Substitutions in a nanobody designed against CutA

A tryptophan on a β-strand is the most distinctive residue of this site on CutA, a divalent-cation tolerance protein from Euryarchaeota. The binding effects described here may be plausible, but they and the structures are computed, not measured.

Target sequence: MIIVYTTFPDWESAEKVVKTLLKERLIACANLREHRAFYWWEGKIEEDKEVGAILKTREDLWEELKERIKELHPYDVPAIIRIDVDDVNEDYLKWLIEETKK

Starting nanobody: QVQLVESGGGLVQAGGSLRLSCAASGYTFGLKNMGWFRQAPGKEREGVAAMYWKNGTELYADSVKGRFTISRDKGKNTVYLQMDSLKPEDTATYYCAAFRIRHRPHASYQWGQGTQVTVSS

Computed backbone of the complex, before any changes:
């Protein structure tokens, strides 16, 4: 399995996008959390709030999921970060595979 | 360069309704998201409603939830704000905005000229 991390400007877009990805069976689940974001903007460090999304899916869905997130994401150039998972408990993996069947 | 033309403002009694329109024209390749802001005299401009182009997400200020509805005309670069159950505190200049969010939450805005909404008691 893999984890895919991306961030949204608000709860509304995060929820809408992750629900679409679930309905399309591109992910098995999503964990959403609000966080503070710090970044450079016009020579100053800005602070804002974002919603981070931890998406869990099969490795072989990576390319399709990545392209679908680009199509749906409110940012023009979203961060879409793949994290490879070395190991996971077997029952969880079995469930994840079942829920990502189309 | 996007040009934004607002219409539909005016004077209305409390409890009444208005519908604002914003037509976008010109160079529209960068026009992704659209929204409505308002500014009352002596106050800062505040967000009222917005819609994301890619996923159709609607955002509302808490003060207008359930009363205002943002919508978009299919196949046109026009956004609407249906304002129902208007209150005197809704009196403001209403601005249409087109905006982009590149790779961080900071948005880049292009603004319309504004249209006045006055709600009388």

Numbering is sequential along each chain, not by an antibody scheme. The nanobody's CDR2 lies against two target helices and their adjoining loops, while CDR3 runs past target Asp76 and Val77 toward Tyr39 and that tryptophan, Trp41. Every substitution is in the nanobody, and each candidate is made from and compared with the parent, the best design so far.

Candidate 1. In CDR3, Arg102 forms backbone-to-backbone hydrogen bonds with target Asp76 and Val77. What is p.Arg102Ser likely to do to binding? Prediction: Likely diminish it greatly. No reliable pose emerges, and the starting design remains the parent. Serine has the same backbone groups, so the contacts do not explain the loss; arginine's side chain may help shape the loop.

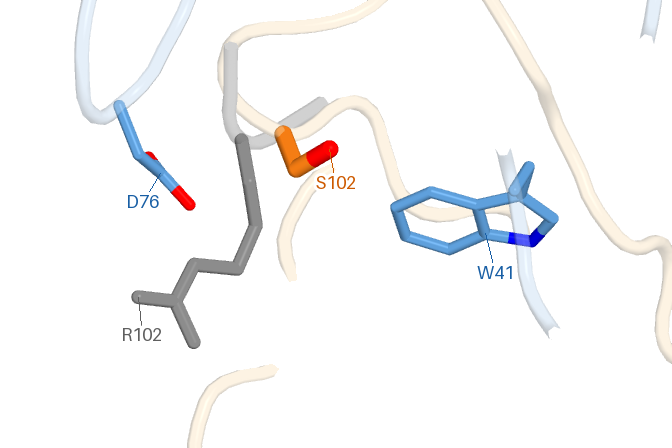
Close-up of p.Arg102Ser with target Trp41 and Asp76, showing the old side chain in gray, the new in orange and target residues in blue. Throughout, dashed lines are the polar contacts of just the one model drawn; the discussion ignores those that don't recur across predictions.

Candidate 2. In CDR2, Lys54 hydrogen-bonds to the backbone of target Lys70, His73 and Tyr75, and Leu59 rests against target Asp10 and Glu12. Is p.Lys54Asn/p.Leu59Asn a gain-of-affinity change? Prediction: No, it sharply reduces affinity. The complex cannot be modelled with confidence, and the parent stays. Asparagine lacks both lysine's reach and leucine's nonpolar surface, and either loss could be responsible.

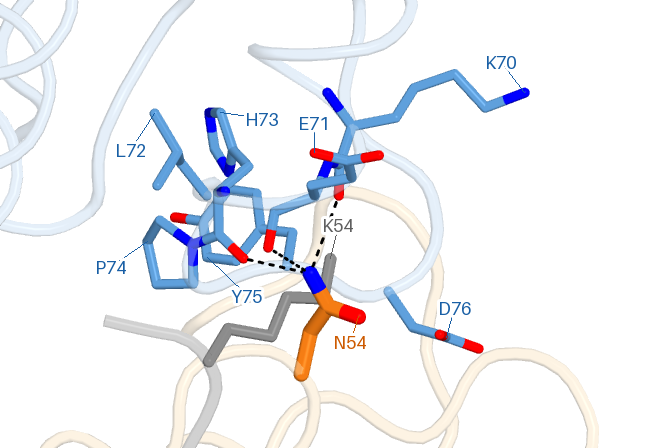
The p.Lys54Asn substitution with target residues Lys70 through Asp76.

Candidate 3. Arg104 in CDR3 lies against target Tyr39 and Trp41. Does p.Arg104His compromise binding? Prediction: It doesn't; it strengthens it, and this candidate becomes the parent. His104 keeps only the Tyr39 contact, so added contacts are not the explanation. A compact ring may settle beside the tyrosine more readily than a long, flexible chain.

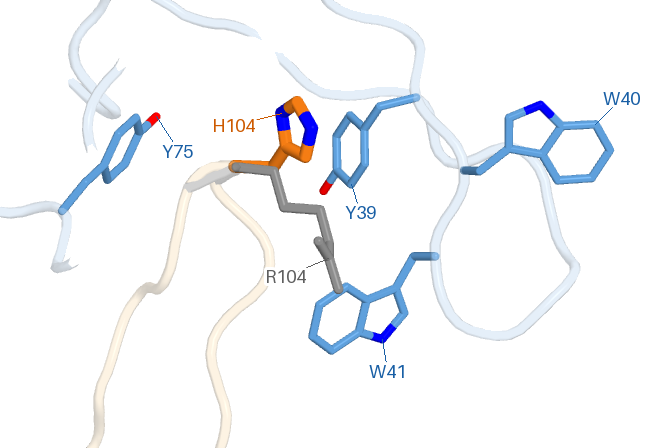
The p.Arg104His substitution with target Tyr39, Trp40, Trp41 and Tyr75.

Candidate 4. In CDR3, His106 touches target Tyr39 and Trp41, hydrogen-bonding to the first through its own backbone and also to the second. Ser108 grazes Trp41. How is p.His106Lys/p.Ser108Thr likely to affect binding? Prediction: Likely enhance it, so both substitutions are carried forward. Lys106 gives up the Trp41 hydrogen bond, keeps the other contacts and adds a salt bridge to target Glu46. Thr108 now rests on Trp41, and nanobody Pro105 meets target Pro9. Charge pairing and closer packing could both help, and their shares cannot be separated.

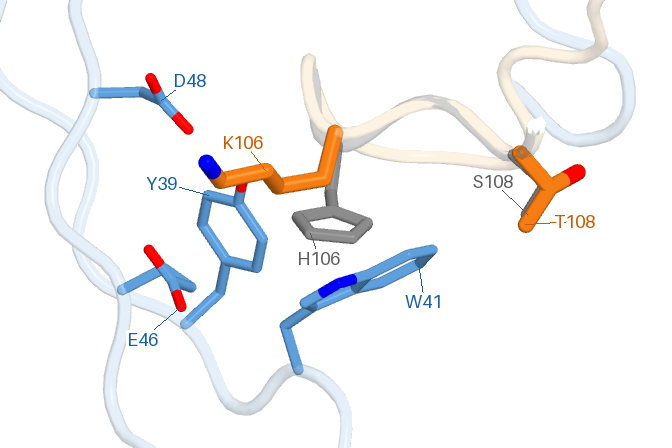
The p.His106Lys/p.Ser108Thr pair with target Tyr39, Trp41, Glu46 and Asp48.

Candidate 5. His103 in CDR3 leans on target Val77. Is p.His103Thr a gain-of-affinity substitution? Prediction: Yes, affinity improves, and this is the new parent. Thr103 retains the Val77 contact, while nanobody Lys54 gains one with target Pro74. The smaller side chain may let the loops seat more snugly, though the local contacts reveal little.

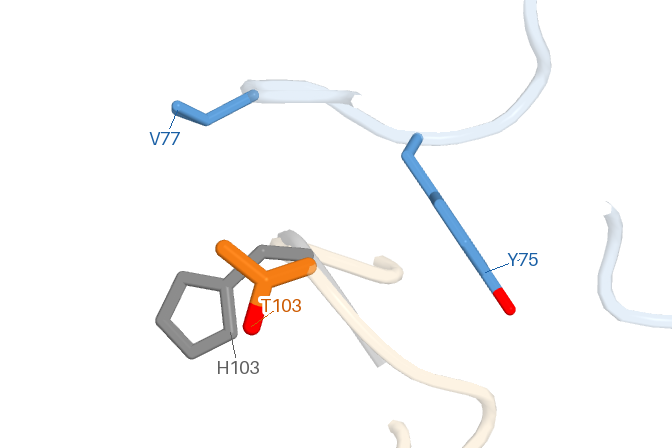
The p.His103Thr substitution with target Tyr75 and Val77.

Candidate 6. In this parent, Lys106 lies against target Tyr39 and Trp41 and keeps its backbone bond to Tyr39, but no longer shows the Glu46 salt bridge. Does p.Lys106Arg compromise binding? Prediction: No, binding is intact and about the same, so lysine stays. Arg106 preserves those contacts and forms salt bridges with target Glu46 and Asp48, while nanobody Lys54 loses target Pro74. Such ion pairs may do little more than repay the cost of displacing water.

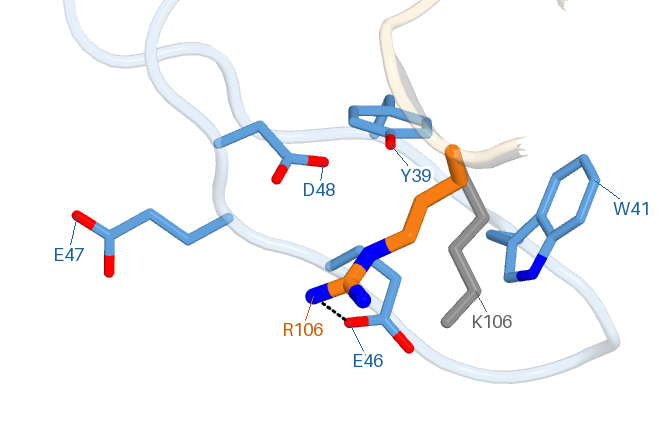
The p.Lys106Arg substitution with target Tyr39, Trp41, Glu46, Glu47 and Asp48.

Candidate 7. Lys54 hydrogen-bonds to the backbone of target Lys70, His73 and Tyr75 and lies along Glu71 through Pro74. What is p.Lys54Gln likely to do to binding? Prediction: Likely diminish it, so the parent is kept. Gln54 loses the hydrogen bonds and touches only target Leu72 and His73. Carbonyl oxygens at the end of a helix suit a positive charge, which neither glutamine nor the earlier asparagine supplies.

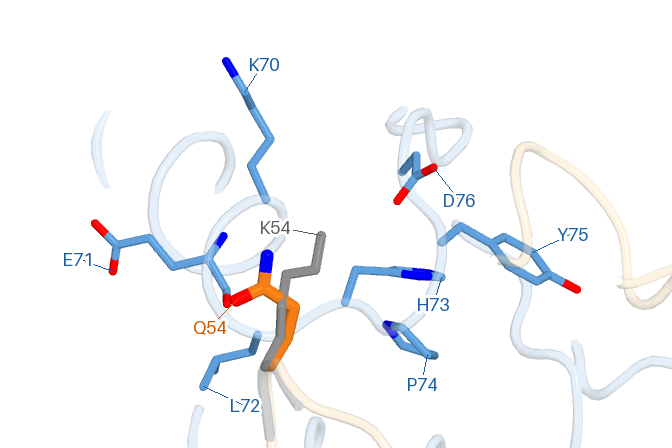
The p.Lys54Gln substitution with target residues Lys70 through Asp76.

Candidate 8. Leu59 sits against target Asp10 and Glu12. Does p.Leu59Phe bring a gain in affinity? Prediction: No, affinity falls steeply. The candidate has no convincing pose and is dropped. Nonpolar character alone seems insufficient here, and a rigid ring may not fit where leucine does.

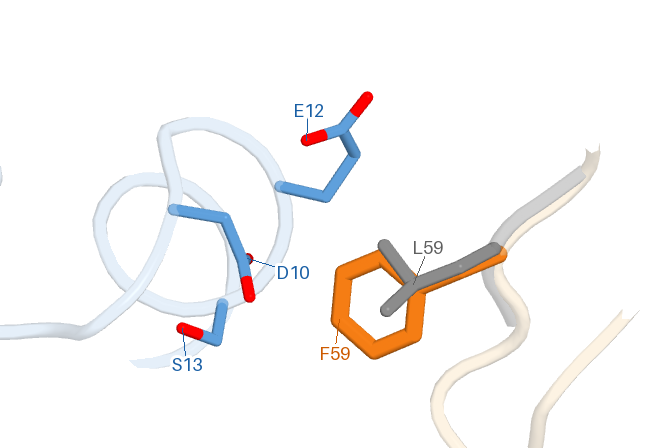
The p.Leu59Phe variant overlaid on the parent's pose, with target Asp10, Glu12 and Ser13.

Candidate 9. Arg102 pairs its backbone with target Asp76 and Val77 and also rests on Val77, while Thr108 now only brushes target Trp41. Is binding compromised by p.Arg102Lys/p.Thr108Ile? Prediction: Yes, severely. No dependable complex is found, and the parent stands. Given the serine result, position 102 may need arginine's particular shape as well as its charge, but Ile108 could also be at fault.

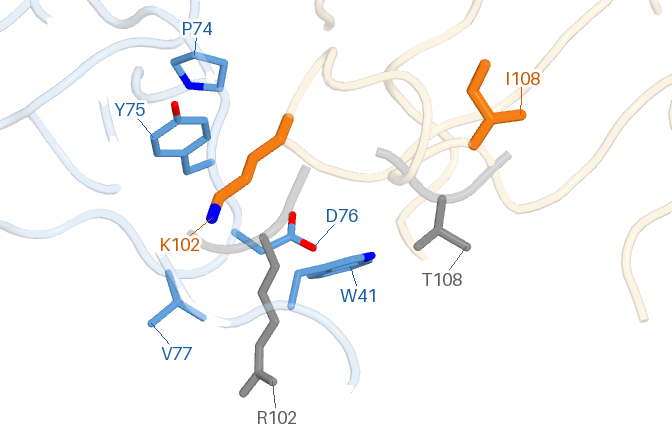
The p.Arg102Lys/p.Thr108Ile variant overlaid on the parent's pose, with target Trp41 and Pro74 through Val77.

Candidate 10. Tyr52 in CDR2 nestles among target Pro9, Asp10, Ser13 and Pro74 and hydrogen-bonds to Asp10. What effect is p.Tyr52Asn likely to have? Prediction: Likely a large loss of binding. Its placement on the target is uncertain, and it is not kept. Asparagine can form hydrogen bonds but probably cannot replace a broad ring packed against prolines.

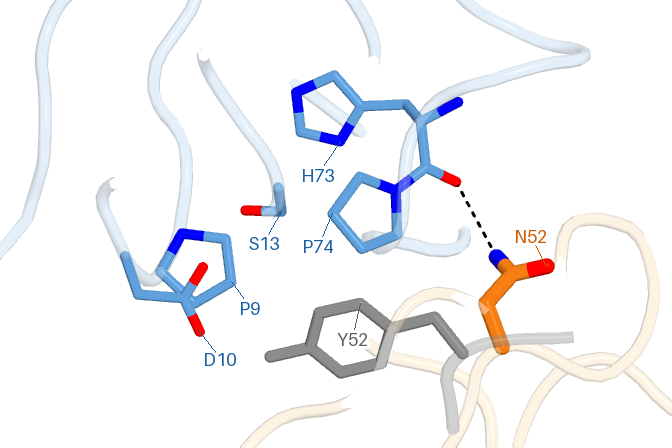
The p.Tyr52Asn substitution with target Pro9, Asp10, Ser13, His73 and Pro74.

Candidate 11. The parent's Tyr52 offers both a ring to the target's prolines and a hydroxyl group that can bond with Asp10. Is p.Tyr52Thr a gain-of-affinity substitution? Prediction: No, it greatly reduces affinity. No trustworthy pose results, and tyrosine stays. Threonine carries its hydroxyl close to the backbone and is probably too short to span the site.

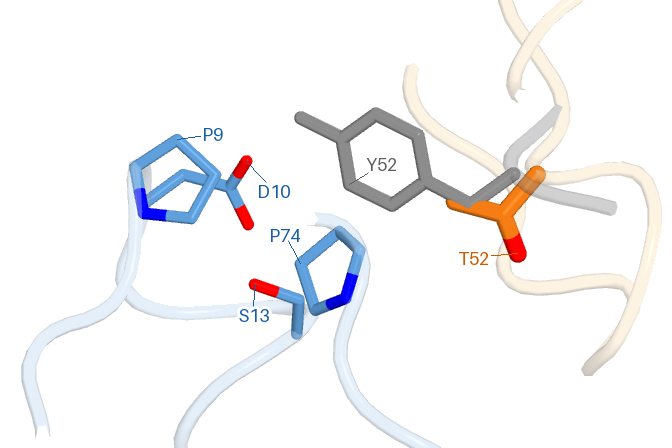
The p.Tyr52Thr variant overlaid on the parent's pose, with target Pro9, Asp10, Ser13 and Pro74.

Candidate 12. In CDR3, Ile101 rests on target Tyr75 and pairs its backbone with Asp76, and Thr103 touches target Val77. Does p.Ile101Gln/p.Thr103Ile compromise binding? Prediction: Yes, binding is badly compromised. The docking is unreliable, and the parent is unchanged. Glutamine may weaken nonpolar packing on the tyrosine, or isoleucine may crowd the valine; this pair cannot show which.

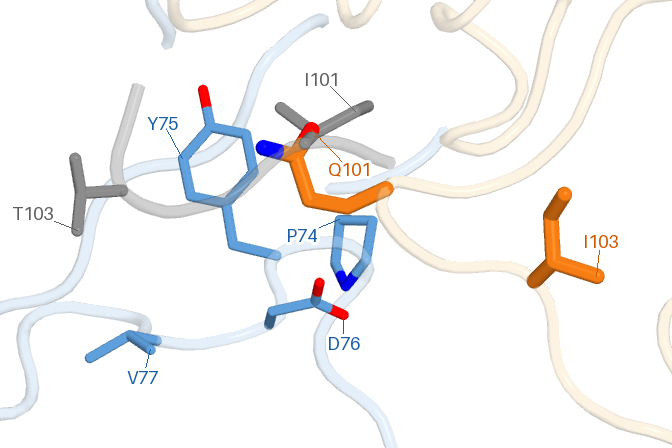
The p.Ile101Gln/p.Thr103Ile pair with target residues Pro74 through Val77.

Candidate 13. Tyr52 contacts target Pro9, Asp10, Ser13 and Pro74, while Arg102 runs alongside target Asp76 and Val77. What is p.Tyr52Ile/p.Arg102Asn likely to do to binding? Prediction: Likely weaken it drastically. There is no credible pose, and neither substitution is retained. Both positions have already proved sensitive alone, so losing the ring, the arginine or both could account for this.

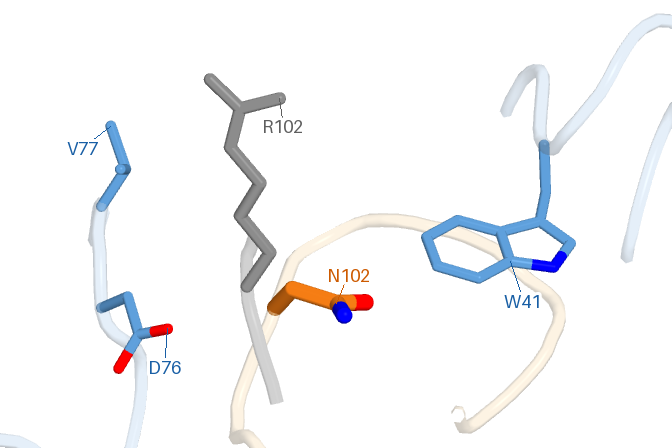
The p.Arg102Asn substitution, with the variant overlaid on the parent's pose, beside target Trp41, Asp76 and Val77.

Candidate 14. Lys106 stretches across target Tyr39 and Trp41, its backbone bonded to Tyr39. Does p.Lys106Ser raise affinity? Prediction: No, it lowers it markedly. The binding mode is left unresolved, and lysine remains. Histidine, lysine and arginine all have enough bulk to cover these rings, which serine probably lacks.

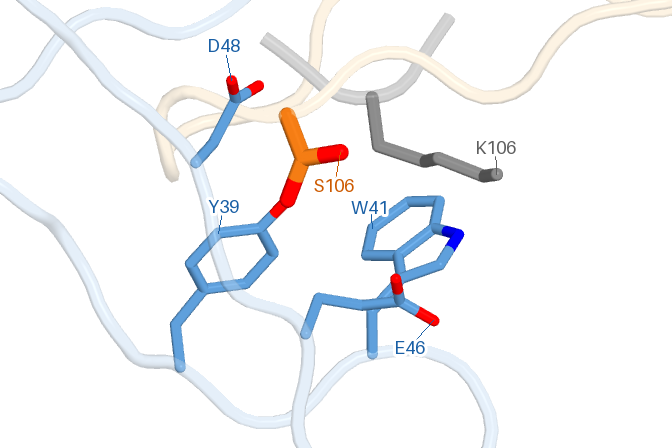
The p.Lys106Ser substitution with target Tyr39, Trp41, Glu46 and Asp48.

Candidate 15. Asn55 in CDR2 hydrogen-bonds through its backbone to target Lys16, and also bonds to the backbone of target Leu72. Would p.Asn55Arg compromise binding? Prediction: Yes, heavily. The modelling settles on no clear pose, and the parent is retained. Arginine may be too long for this spot between helices, and its charge could be unwelcome near Lys16.

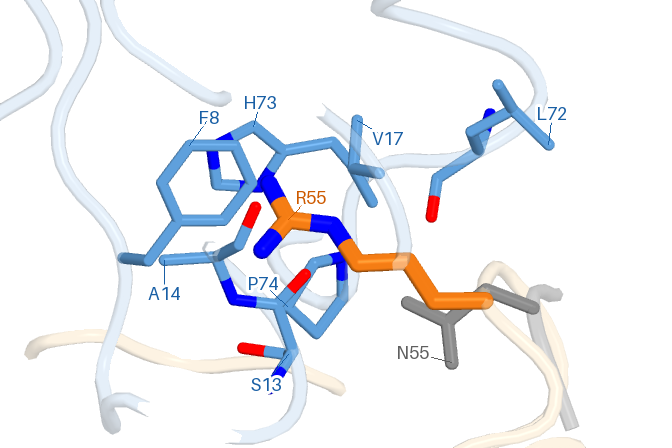
The p.Asn55Arg variant overlaid on the parent's pose, with target Phe8, Ser13, Ala14, Val17, Leu72, His73 and Pro74.

Candidate 16. Tyr52 bridges target Pro9 and Pro74 and contacts Asp10 and Ser13. How is p.Tyr52Val likely to affect binding? Prediction: Likely diminish it greatly. Without a well-defined pose, it too is set aside. Smaller side chains fare poorly here whether polar or nonpolar, suggesting that tyrosine's size, and perhaps its hydrogen bond, is needed.

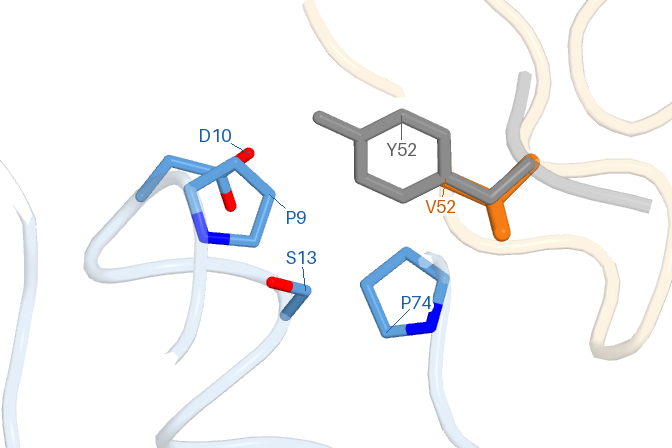
The p.Tyr52Val variant overlaid on the parent's pose, with target Pro9, Asp10, Ser13 and Pro74.

Candidate 17. In CDR2, the backbone of Gly56 hydrogen-bonds to target Lys16, and Thr57 lies on target Glu12 and Ser13. Is p.Gly56Ser/p.Thr57Asn a gain-of-affinity change? Prediction: No, affinity drops sharply, and the parent stays. Both new residues keep those contacts, but nanobody Tyr52 loses its packing on target Asp10, and Lys54 loses target Pro74. Replacing a flexible glycine may strain the turn, although either substitution could shift the loop.

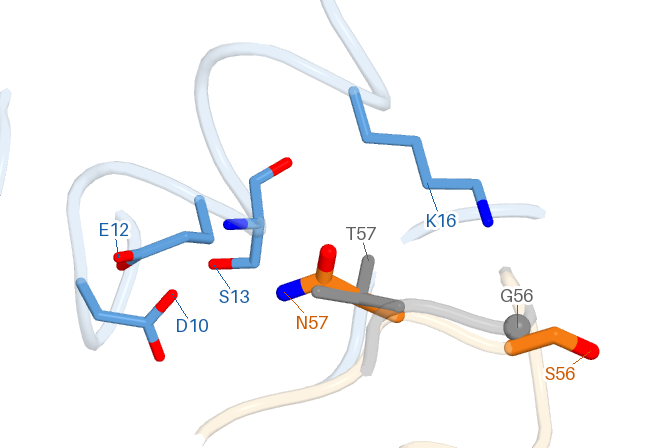
The p.Gly56Ser/p.Thr57Asn pair with target Asp10, Glu12, Ser13 and Lys16.

Candidate 18. Leu59 touches target Asp10 and Glu12, and His104 sits against target Tyr39. Does p.Leu59Ser/p.His104Met compromise binding? Prediction: Yes, to a large degree. No secure pose is obtained, and the parent is kept. Serine removes much of leucine's packing surface, and methionine trades a ring for a flexible chain; either may matter.

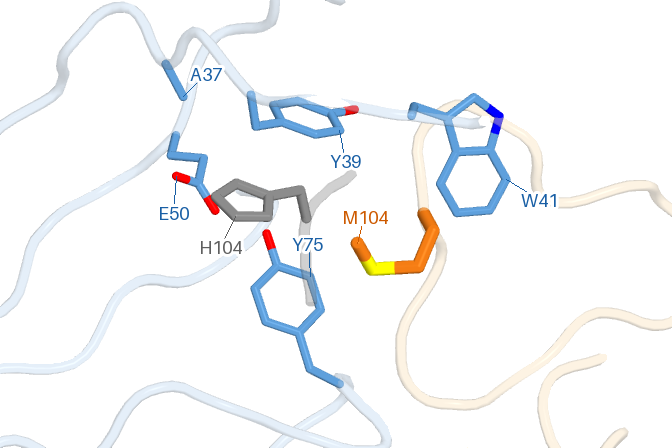
The p.His104Met substitution, with the variant overlaid on the parent's pose, beside target Ala37, Tyr39, Trp41, Glu50 and Tyr75.

The best design overall is candidate 5, which carries p.His103Thr/p.Arg104His/p.His106Lys/p.Ser108Thr, all in CDR3. It is predicted to bind far better than the starting nanobody, though its interface is modelled with only moderate confidence.

Final nanobody: QVQLVESGGGLVQAGGSLRLSCAASGYTFGLKNMGWFRQAPGKEREGVAAMYWKNGTELYADSVKGRFTISRDKGKNTVYLQMDSLKPEDTATYYCAAFRIRTHPKATYQWGQGTQVTVSS

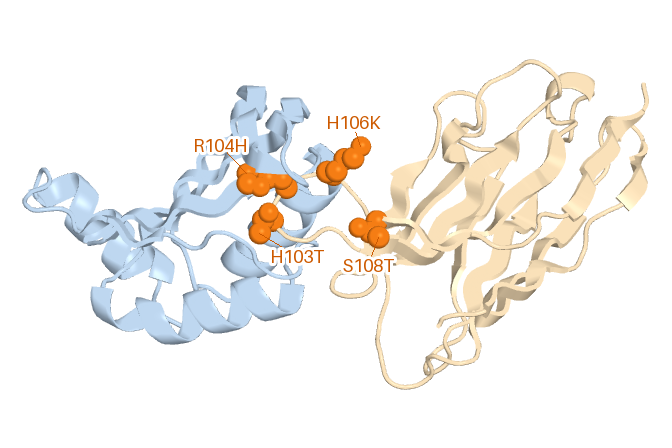
The whole final complex, with the target in pale blue, the nanobody in pale orange and side chains that differ from the start as orange spheres.

Against this target, the predictions favor keeping CDR2 as it began. That means tyrosine at 52 between target Pro9 and Pro74, lysine at 54 for the carbonyls at the helix end, asparagine at 55 beside target Leu72, and leucine at 59 against target Asp10 and Glu12. Gly56 and Thr57, tested only together, also seem best left alone.

In CDR3, they favor keeping Arg102 and the backbone pairing of residues 101 and 102 with target Asp76 and Val77. Threonine is preferred at 103 beside that valine, histidine at 104 beside target Tyr39, and a long basic side chain at 106 across target Tyr39 and Trp41. Arg100, salt-bridged to target Asp76, and Pro105 also line the interface but are untested, while Ile101 and Thr108 are never assessed alone.

The predictions argue against shrinking 52, 102 or 106, neutralizing 54, and placing arginine at 55 or phenylalanine at 59. They also caution against judging by contacts alone: extra salt bridges at 106 bring no expected gain, whereas histidine at 104 gives up a contact and improves predicted binding.